Mutating a minibinder against an ABM domain-containing protein

The target is an ABM domain-containing protein from Rhodospirillales.

Target sequence: MVTEFADILVKPGMEQDFIAGAQKSKPLFLASKGCHGMSVQRLVEEPTRFVLLVQWESVAAHEAFRATEAFTQWRANVSACFEKPPQVWHGEVVI

Starting binder sequence: SEEEEFMRRWKEFQKEMQQMFEEFKRENRGGLSEEEARRAFRRYWYEKQDEFFFDMFREMRRRRRQQ

The predicted pose of the binder on its target:
């Protein structure tokens, strides 16, 4: 089990468009094999910056999702809102 | 159509990335374990994929504004 976390900087004024696109996209993630949850958080300290948090059974499950039409649809729903390309990591629980 | 162009460019991008990964493995055989090579290239692959989507949708929006 790993957590994908993506740093997403949104263009000022497009925050609600991003949130709506992410909401629309949540079923695409949840229907993906090996996905156990998806949420998006807005940074309190930096309101145009968001963190996408996805629970994946494995990194391989996330990589499989990236090859699907659902992933393409997710990016079509939100990428116009991005100020720059997202940066992505995977974390695993150690405590 | 824009959709057909997108799918064509997306497939070519995926093919290029697979070729680069095979070259990366050959060039780093003595310096990294197989697992280390996969981890190192994975981050690079994500960066390039996310740049691809960012650039594609920026270009599509620019074209629509010019119409």
């Amino acid at each position: 089990m790993v957590t994908e976390f993506a740093d997403i900087l949104v263009k000022p004024g497009m925050e609600q468009d991003f949130i709506a696109g992410a909401q629309k996209s949540k079923p695409l993630f949840l229907a993906s094999k090996g996905c156990h949850g998806m949420s998006v958080q807005r940074l309190v300290e930096e309101p145009t910056r968001f963190v996408l948090l996805v629970q994946w059974e494995s990194v391989a499950a996330h990589e499989a999702f990236r090859a699907t039409e659902a992933f393409t649809q997710w990016r079509a729903n939100v990428s116009a809102c991005f100020e720059k390309p997202p940066q992505v990591w995977h974390g695993e629980v150690v405590i | 159509s824009e959709e057909e162009e997108f799918m064509r460019r997306w497939k070519e991008f995926q093919k290029e990335m697979q070729q680069m990964f095979e070259e990366f493995k050959r060039e780093n055989r003595g310096g990294l374990s197989e697992e280390e090579a996969r981890r190192a290239f994975r981050r690079y692959w994500y960066e390039k994929q996310d740049e691809f989507f960012f650039d594609m949708f920026r270009e599509m929006r620019r074209r629509r504004r010019q119409q």

All structures and effects on binding described here come from computational prediction, not from laboratory measurement.

With the starting design as the parent, Tyr46Asp + Phe53Met sharply lowers predicted affinity. In the parent's second helix, Tyr46 hydrogen-bonds to the target's Glu63 and lies against its Arg66 and His90, while Phe53 rests on the target's Phe71, Thr72 and Arg75. The mutant cannot be placed reliably. Losing both rings, and putting an acid near Glu63, are plausible causes.

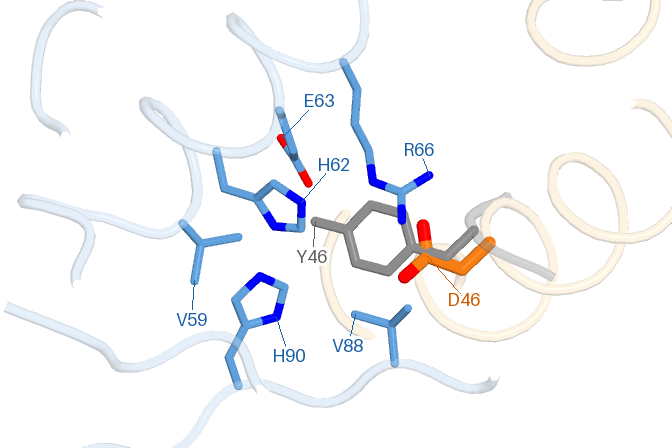
Tyr46Asp overlaid on the parent's pose near target Glu63, Arg66 and His90, with the old side chain gray, the new one orange and target residues blue. In every panel, a dashed line is a polar contact in that particular model; the text goes by what most predictions agree on, which may be fewer bonds.

Put simply, Trp45Asn + Asp50Glu + Met60Phe is predicted to make the binder stick more tightly. Glu50 keeps the salt bridges that aspartate makes with the target's Arg66 and Arg75, and its extra methylene lets it reach the target's Val88 as well as Pro86. Trp45 only grazes the target, and neither Asn45 nor Phe60 engages it. The longer acid is the likeliest contributor, though it is not tested alone. This mutant becomes the parent.

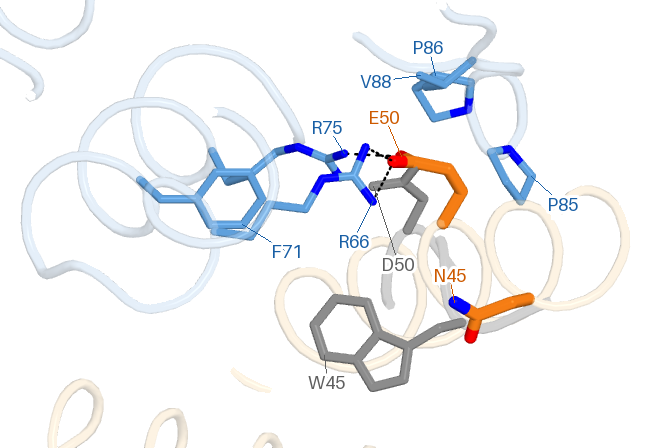
Asp50Glu and Trp45Asn with target Arg66, Arg75, Pro86 and Val88.

Binding-wise, the Arg43Ile + Phe54Gln mutant is predicted to be impaired. The binder's Phe54 covers the target loop from Phe82 to Pro85, whereas glutamine only brushes Pro85. Ile43 loses arginine's contact with the target's Trp89, and the binder shifts. The loop probably suits a broad, nonpolar ring better than a flexible amide. The parent stays.

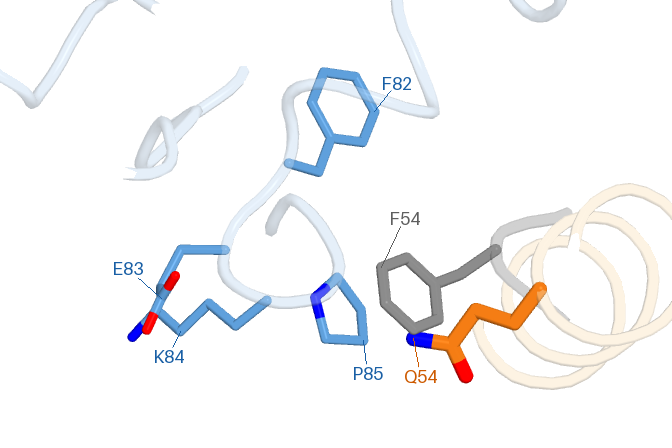
Phe54Gln beside target Phe82, Glu83, Lys84 and Pro85.

Following Phe6Leu + Phe57Ala, predicted binding is enhanced. Leu6, in the binder's first helix, trades contact with the target's Phe71 for Ala76 and keeps Thr72. Ala57 touches the target's Ser79, where phenylalanine lies on Thr72 and Arg75. The binder's Trp10 now meets the target's Phe71 and hydrogen-bonds to the backbone of its Arg66. Trimming the rings may let the helices settle more favorably. Both mutations are carried forward.

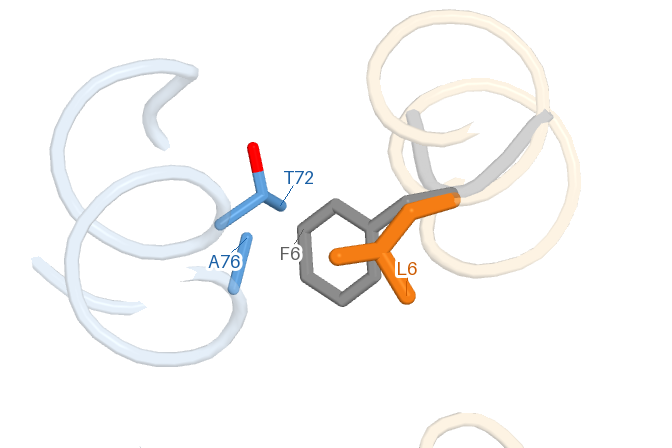
Phe6Leu near target Thr72 and Ala76, with the old binder overlaid on the new pose.

In the modelled complex, Glu3Arg + Tyr46Trp is an affinity-reducing change. Arg3 hydrogen-bonds to the target's Gln73, which glutamate hardly reaches. Trp46 spreads over the target's His62, Glu63, Arg66 and His90, but lacks tyrosine's hydrogen bond to Glu63 and its contact with Val88. Those losses may outweigh the added surface, and the parent is kept.

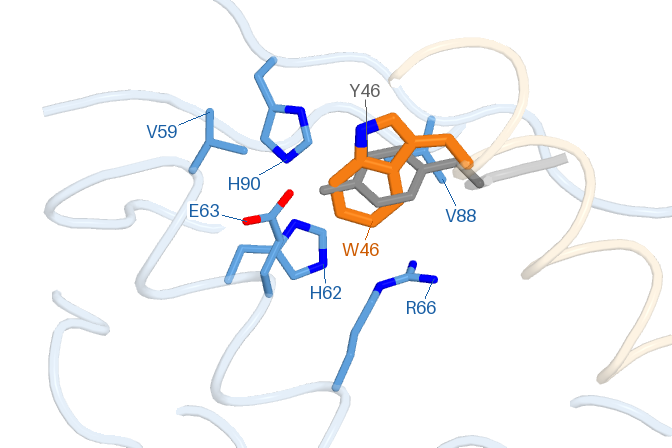
Tyr46Trp among target His62, Glu63, Arg66, Val88 and His90.

Against the same parent, Glu50Met + Phe53Trp greatly lowers predicted affinity. Met50 still lies on the target's Pro86 and Val88 but cannot form salt bridges with its Arg66 and Arg75. Trp53 keeps phenylalanine's contacts and adds the target's Thr72. Since the packing largely survives, the missing charge is the natural suspect, although the bulkier ring may also hurt. Neither mutation is retained.

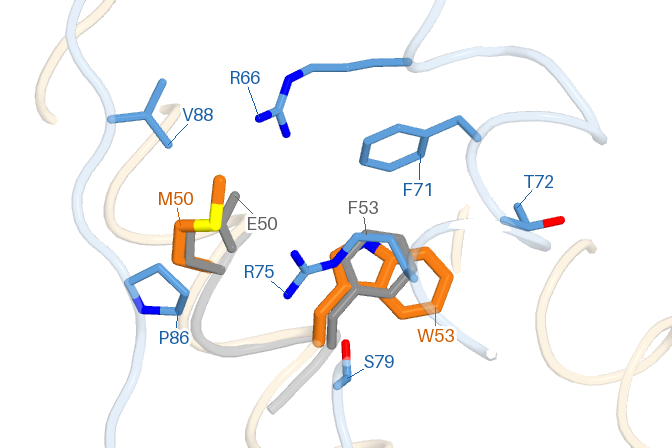
Glu50Met and Phe53Trp with target Arg66, Phe71, Thr72, Arg75, Pro86 and Val88.

The combination Gln14Val + Glu50Asp + Arg61Tyr is expected to make the binder stick less tightly. Asp50 preserves both salt bridges but falls short of the target's Val88. Val14 loses glutamine's faint contact with the target's Arg66 and Ala67. Tyr61 removes a positive charge near the target's Lys11 but makes no contact of its own. The result suggests that reach matters at binder position 50, and the parent stands.

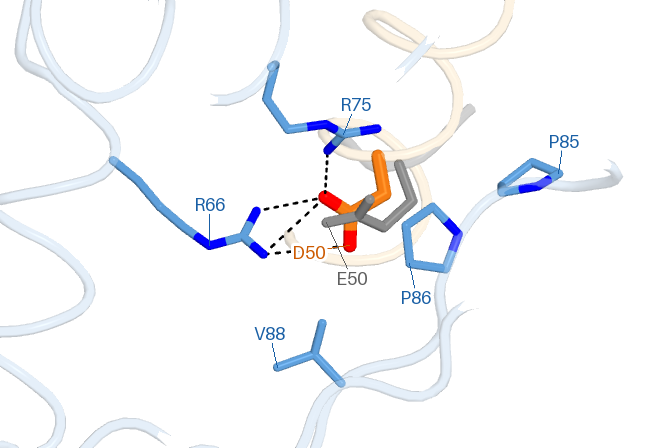
Glu50Asp with target Arg66, Arg75, Pro86 and Val88.

As for binding, the Tyr46Phe + Phe53Tyr + Phe54Tyr mutant is predicted to be severely impaired. Phe46 lies against the target's Val59, His62, Glu63, Arg66 and His90, but has no hydroxyl to offer Glu63. Tyr53 gains a hydrogen bond to the target's Thr72, and Tyr54 gains one to the backbone of its Glu83. New hydrogen bonds need not repay the cost of taking a hydroxyl out of water, though the contacts do not fully explain so large a drop. The parent is unchanged.

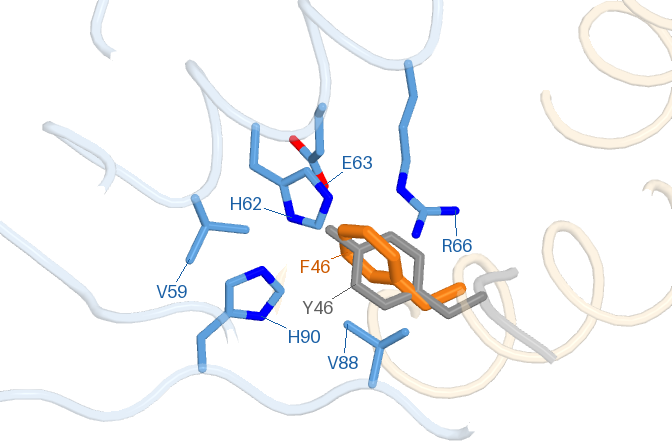
Tyr46Phe near target Val59, His62, Glu63, Arg66 and His90.

Following Glu50Gln + Ala57Ile, computed binding is greatly reduced. No dependable binding position emerges, so only the parent's contacts can guide us. Glutamine has glutamate's length without the charge that pairs with the target's arginines, and isoleucine puts a branched side chain where alanine sits against the target's Ser79. Either could be responsible, and both are dropped.

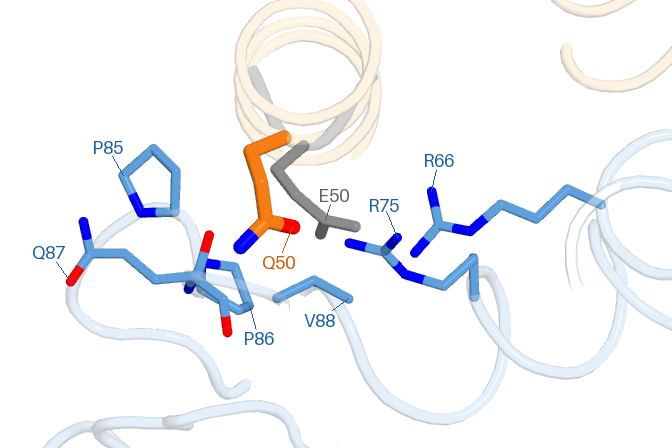
Glu50Gln overlaid on the parent's pose near target Arg66, Arg75, Pro86 and Val88.

For the bound pair, Glu3Leu + Arg43Gln is predicted to be an affinity-enhancing change. Leu3 lies against the target's Thr72 and Gln73, giving the first helix a nonpolar contact where glutamate offers little. Gln43 replaces a glancing contact with the target's Trp89 with a hydrogen bond to the backbone of its Val88. Amides pair well with exposed strand backbone, so both mutations may help. This mutant is the new parent.

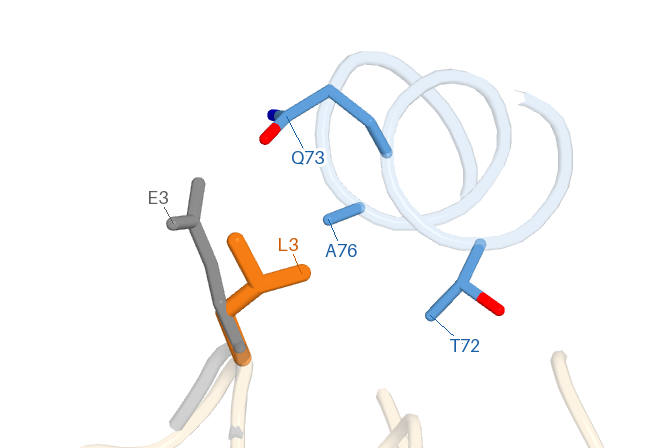
Glu3Leu beside target Thr72, Gln73 and Ala76.

With this parent as the baseline, Tyr46His + Ala57Ile lowers predicted affinity steeply. The smaller His46 hydrogen-bonds to the backbone of the target's Pro86 and keeps Val88, but loses Glu63, Arg66 and His90. Ile57 touches the target's Ala80 as well as Ser79. The binder's Gln43 and Glu50 both lose hold of the target's Val88, suggesting that the second helix sits less well. The parent is retained.

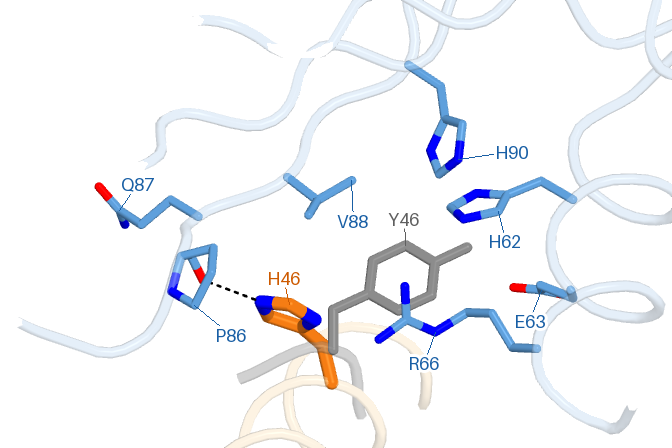
Tyr46His with target Glu63, Arg66, Pro86, Val88 and His90.

In plain terms, Leu3Glu + Glu50Asp + Phe54Tyr should loosen the binder's grip, according to the prediction. Glu3 gives up leucine's contacts with the target's Thr72 and Gln73, and Asp50 again misses the target's Val88. Tyr54 keeps the loop contacts and hydrogen-bonds to the target's Glu83 backbone, but this apparently does not compensate. None of these is kept.

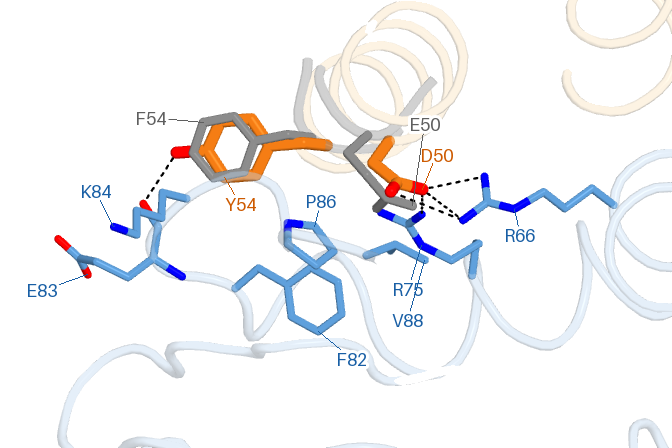
Phe54Tyr and Glu50Asp with target Arg66, Arg75, Phe82, Glu83, Lys84 and Val88.

Binding-wise, Arg42Lys + Glu51Met + Ala57Ile is predicted to be badly impaired. The binder's Arg42 rests on the target's Val59 and forms a salt bridge with its Glu63, while the shorter lysine only skims them. Met51, like glutamate, hardly touches the target's Pro85. Ile57 again reaches the target's Ala80, and the binder's Gln43, Tyr46 and Glu50 all lose the target's Val88. This recurring pattern hints that isoleucine levers the helix away. The parent stays.

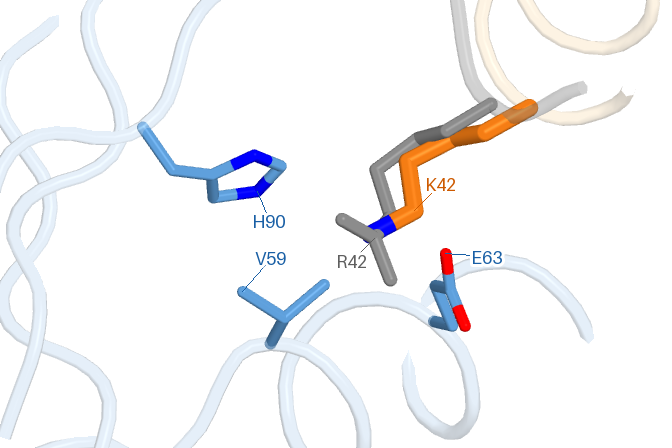
Arg42Lys near target Val59, Glu63 and His90.

Following Trp10His + Gln14Leu + Glu27Arg, predicted binding is essentially unaltered. His10 exchanges tryptophan's contacts with the target's Phe71 and Arg66 backbone for a hydrogen bond to its Thr72. Leu14 settles against the target's Ala67, and binder position 27 remains out of contact. The binder's Lys11 also gains a salt bridge with the target's Glu69. Gains and losses seem to cancel, so the parent is kept.

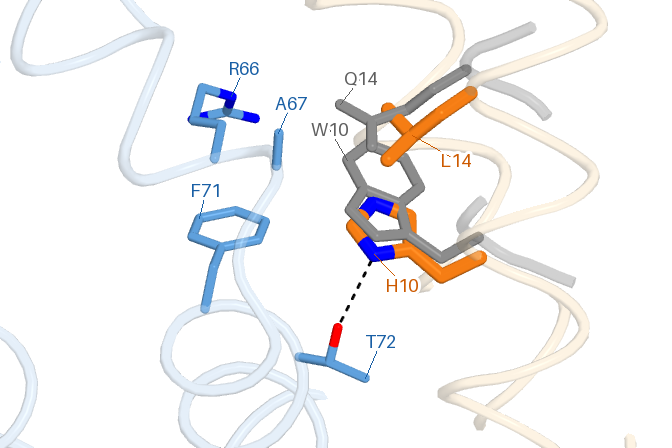
Trp10His and Gln14Leu with target Arg66, Ala67, Phe71 and Thr72.

For the complex, Glu50Gln + Phe53Gln + Phe54Glu is predicted to be a strongly affinity-reducing change. The mutant has no trustworthy placement on the target. It removes the charge that meets the target's arginines, along with the rings covering its Phe71 and Phe82 regions, which probably strips out the core of the interface. It is set aside.

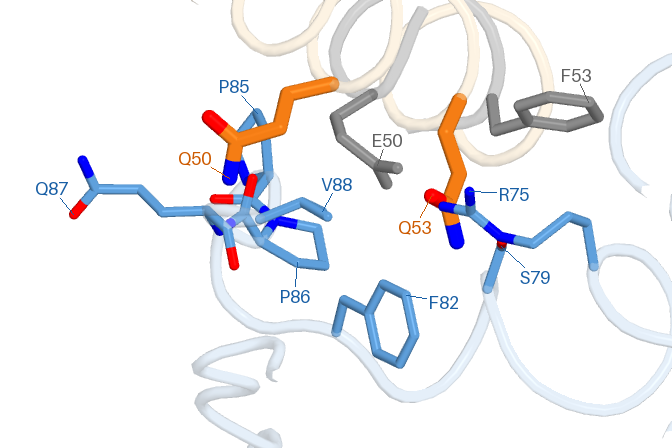
Glu50Gln and Phe53Gln overlaid on the parent's pose near target Arg75, Ser79, Pro86 and Val88.

Relative to the parent, Leu6Glu + Arg42Met + Glu50Val drastically lowers predicted affinity. Again the binding position is unresolved. Glu6 puts a charge where leucine lies against the target's Thr72 and Ala76, while Met42 and Val50 cannot supply the parent's salt bridges. Any of these could contribute, and the parent remains.

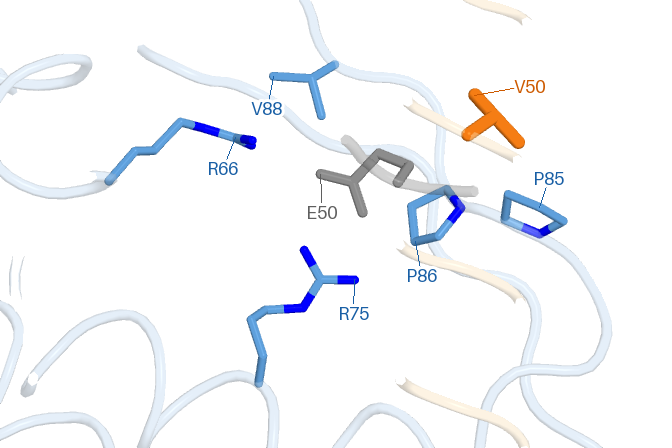
Glu50Val overlaid on the parent's pose near target Arg66, Arg75, Pro86 and Val88.

Simply stated, Leu3Phe + Glu50Arg + Phe53Tyr is expected to make the binder stick far less tightly. No convincing complex is predicted. In the parent's arrangement, Arg50 would face the target's Arg66 and Arg75, turning attraction into repulsion. The larger Phe3 and the hydroxyl of Tyr53 cannot be judged separately. This mutant is not carried forward.

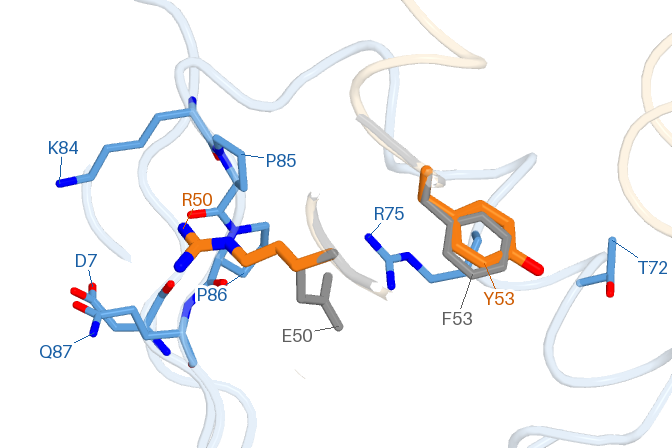
Phe53Tyr and Glu50Arg overlaid on the parent's pose near target Thr72, Arg75, Pro85 and Pro86.

The best design overall carries Glu3Leu + Phe6Leu + Arg43Gln + Trp45Asn + Asp50Glu + Phe57Ala + Met60Phe. It is predicted to bind far better than the starting design, and its interface is modelled with confidence.

Final binder sequence: SELEELMRRWKEFQKEMQQMFEEFKRENRGGLSEEEARRAFRQYNYEKQEEFFFDMAREFRRRRRQQ

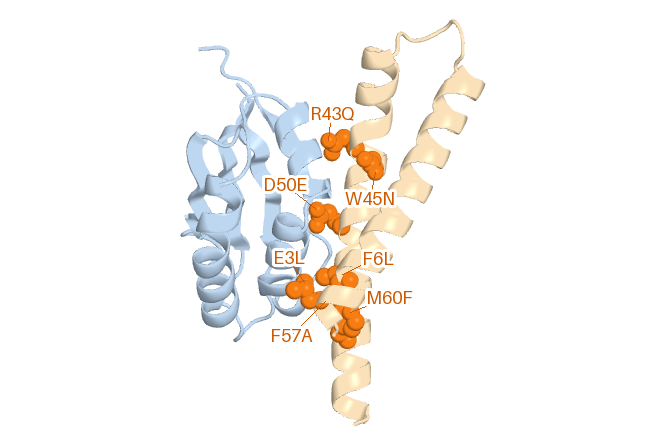
The final complex, with the target pale blue, the binder pale orange and side chains that differ from the start shown as orange spheres.

Because the mutations always come in groups, preferences at single positions are inferences. The predictions most consistently favor glutamate at binder position 50, which pairs with the target's Arg66 and Arg75 while reaching its Pro86 and Val88. Mutants with aspartate there fare worse, and those with a neutral or positive residue fare far worse.

Around this charge, the predictions favor tyrosine at binder position 46, hydrogen-bonded to the target's Glu63, and phenylalanines at 53 and 54, against the target's Phe71 and Arg75 and its Phe82 to Pro85 loop. Every mutant that replaces one of these rings, even with another aromatic, is predicted to bind more weakly. The binder's Arg42 supplies a salt bridge to the target's Glu63, and its Gln43 a hydrogen bond to the target's Val88 backbone.

Along the target helix bearing Thr72, Ala76 and Ser79, the predictions favor modest nonpolar side chains on the binder: leucine at 3 and 6, and alanine at 57. Binder positions 10 and 14 appear more adaptable. The changes to avoid are those that remove the acid at 50, make the aromatic contacts polar, put charges in place of the leucines, or introduce isoleucine at 57.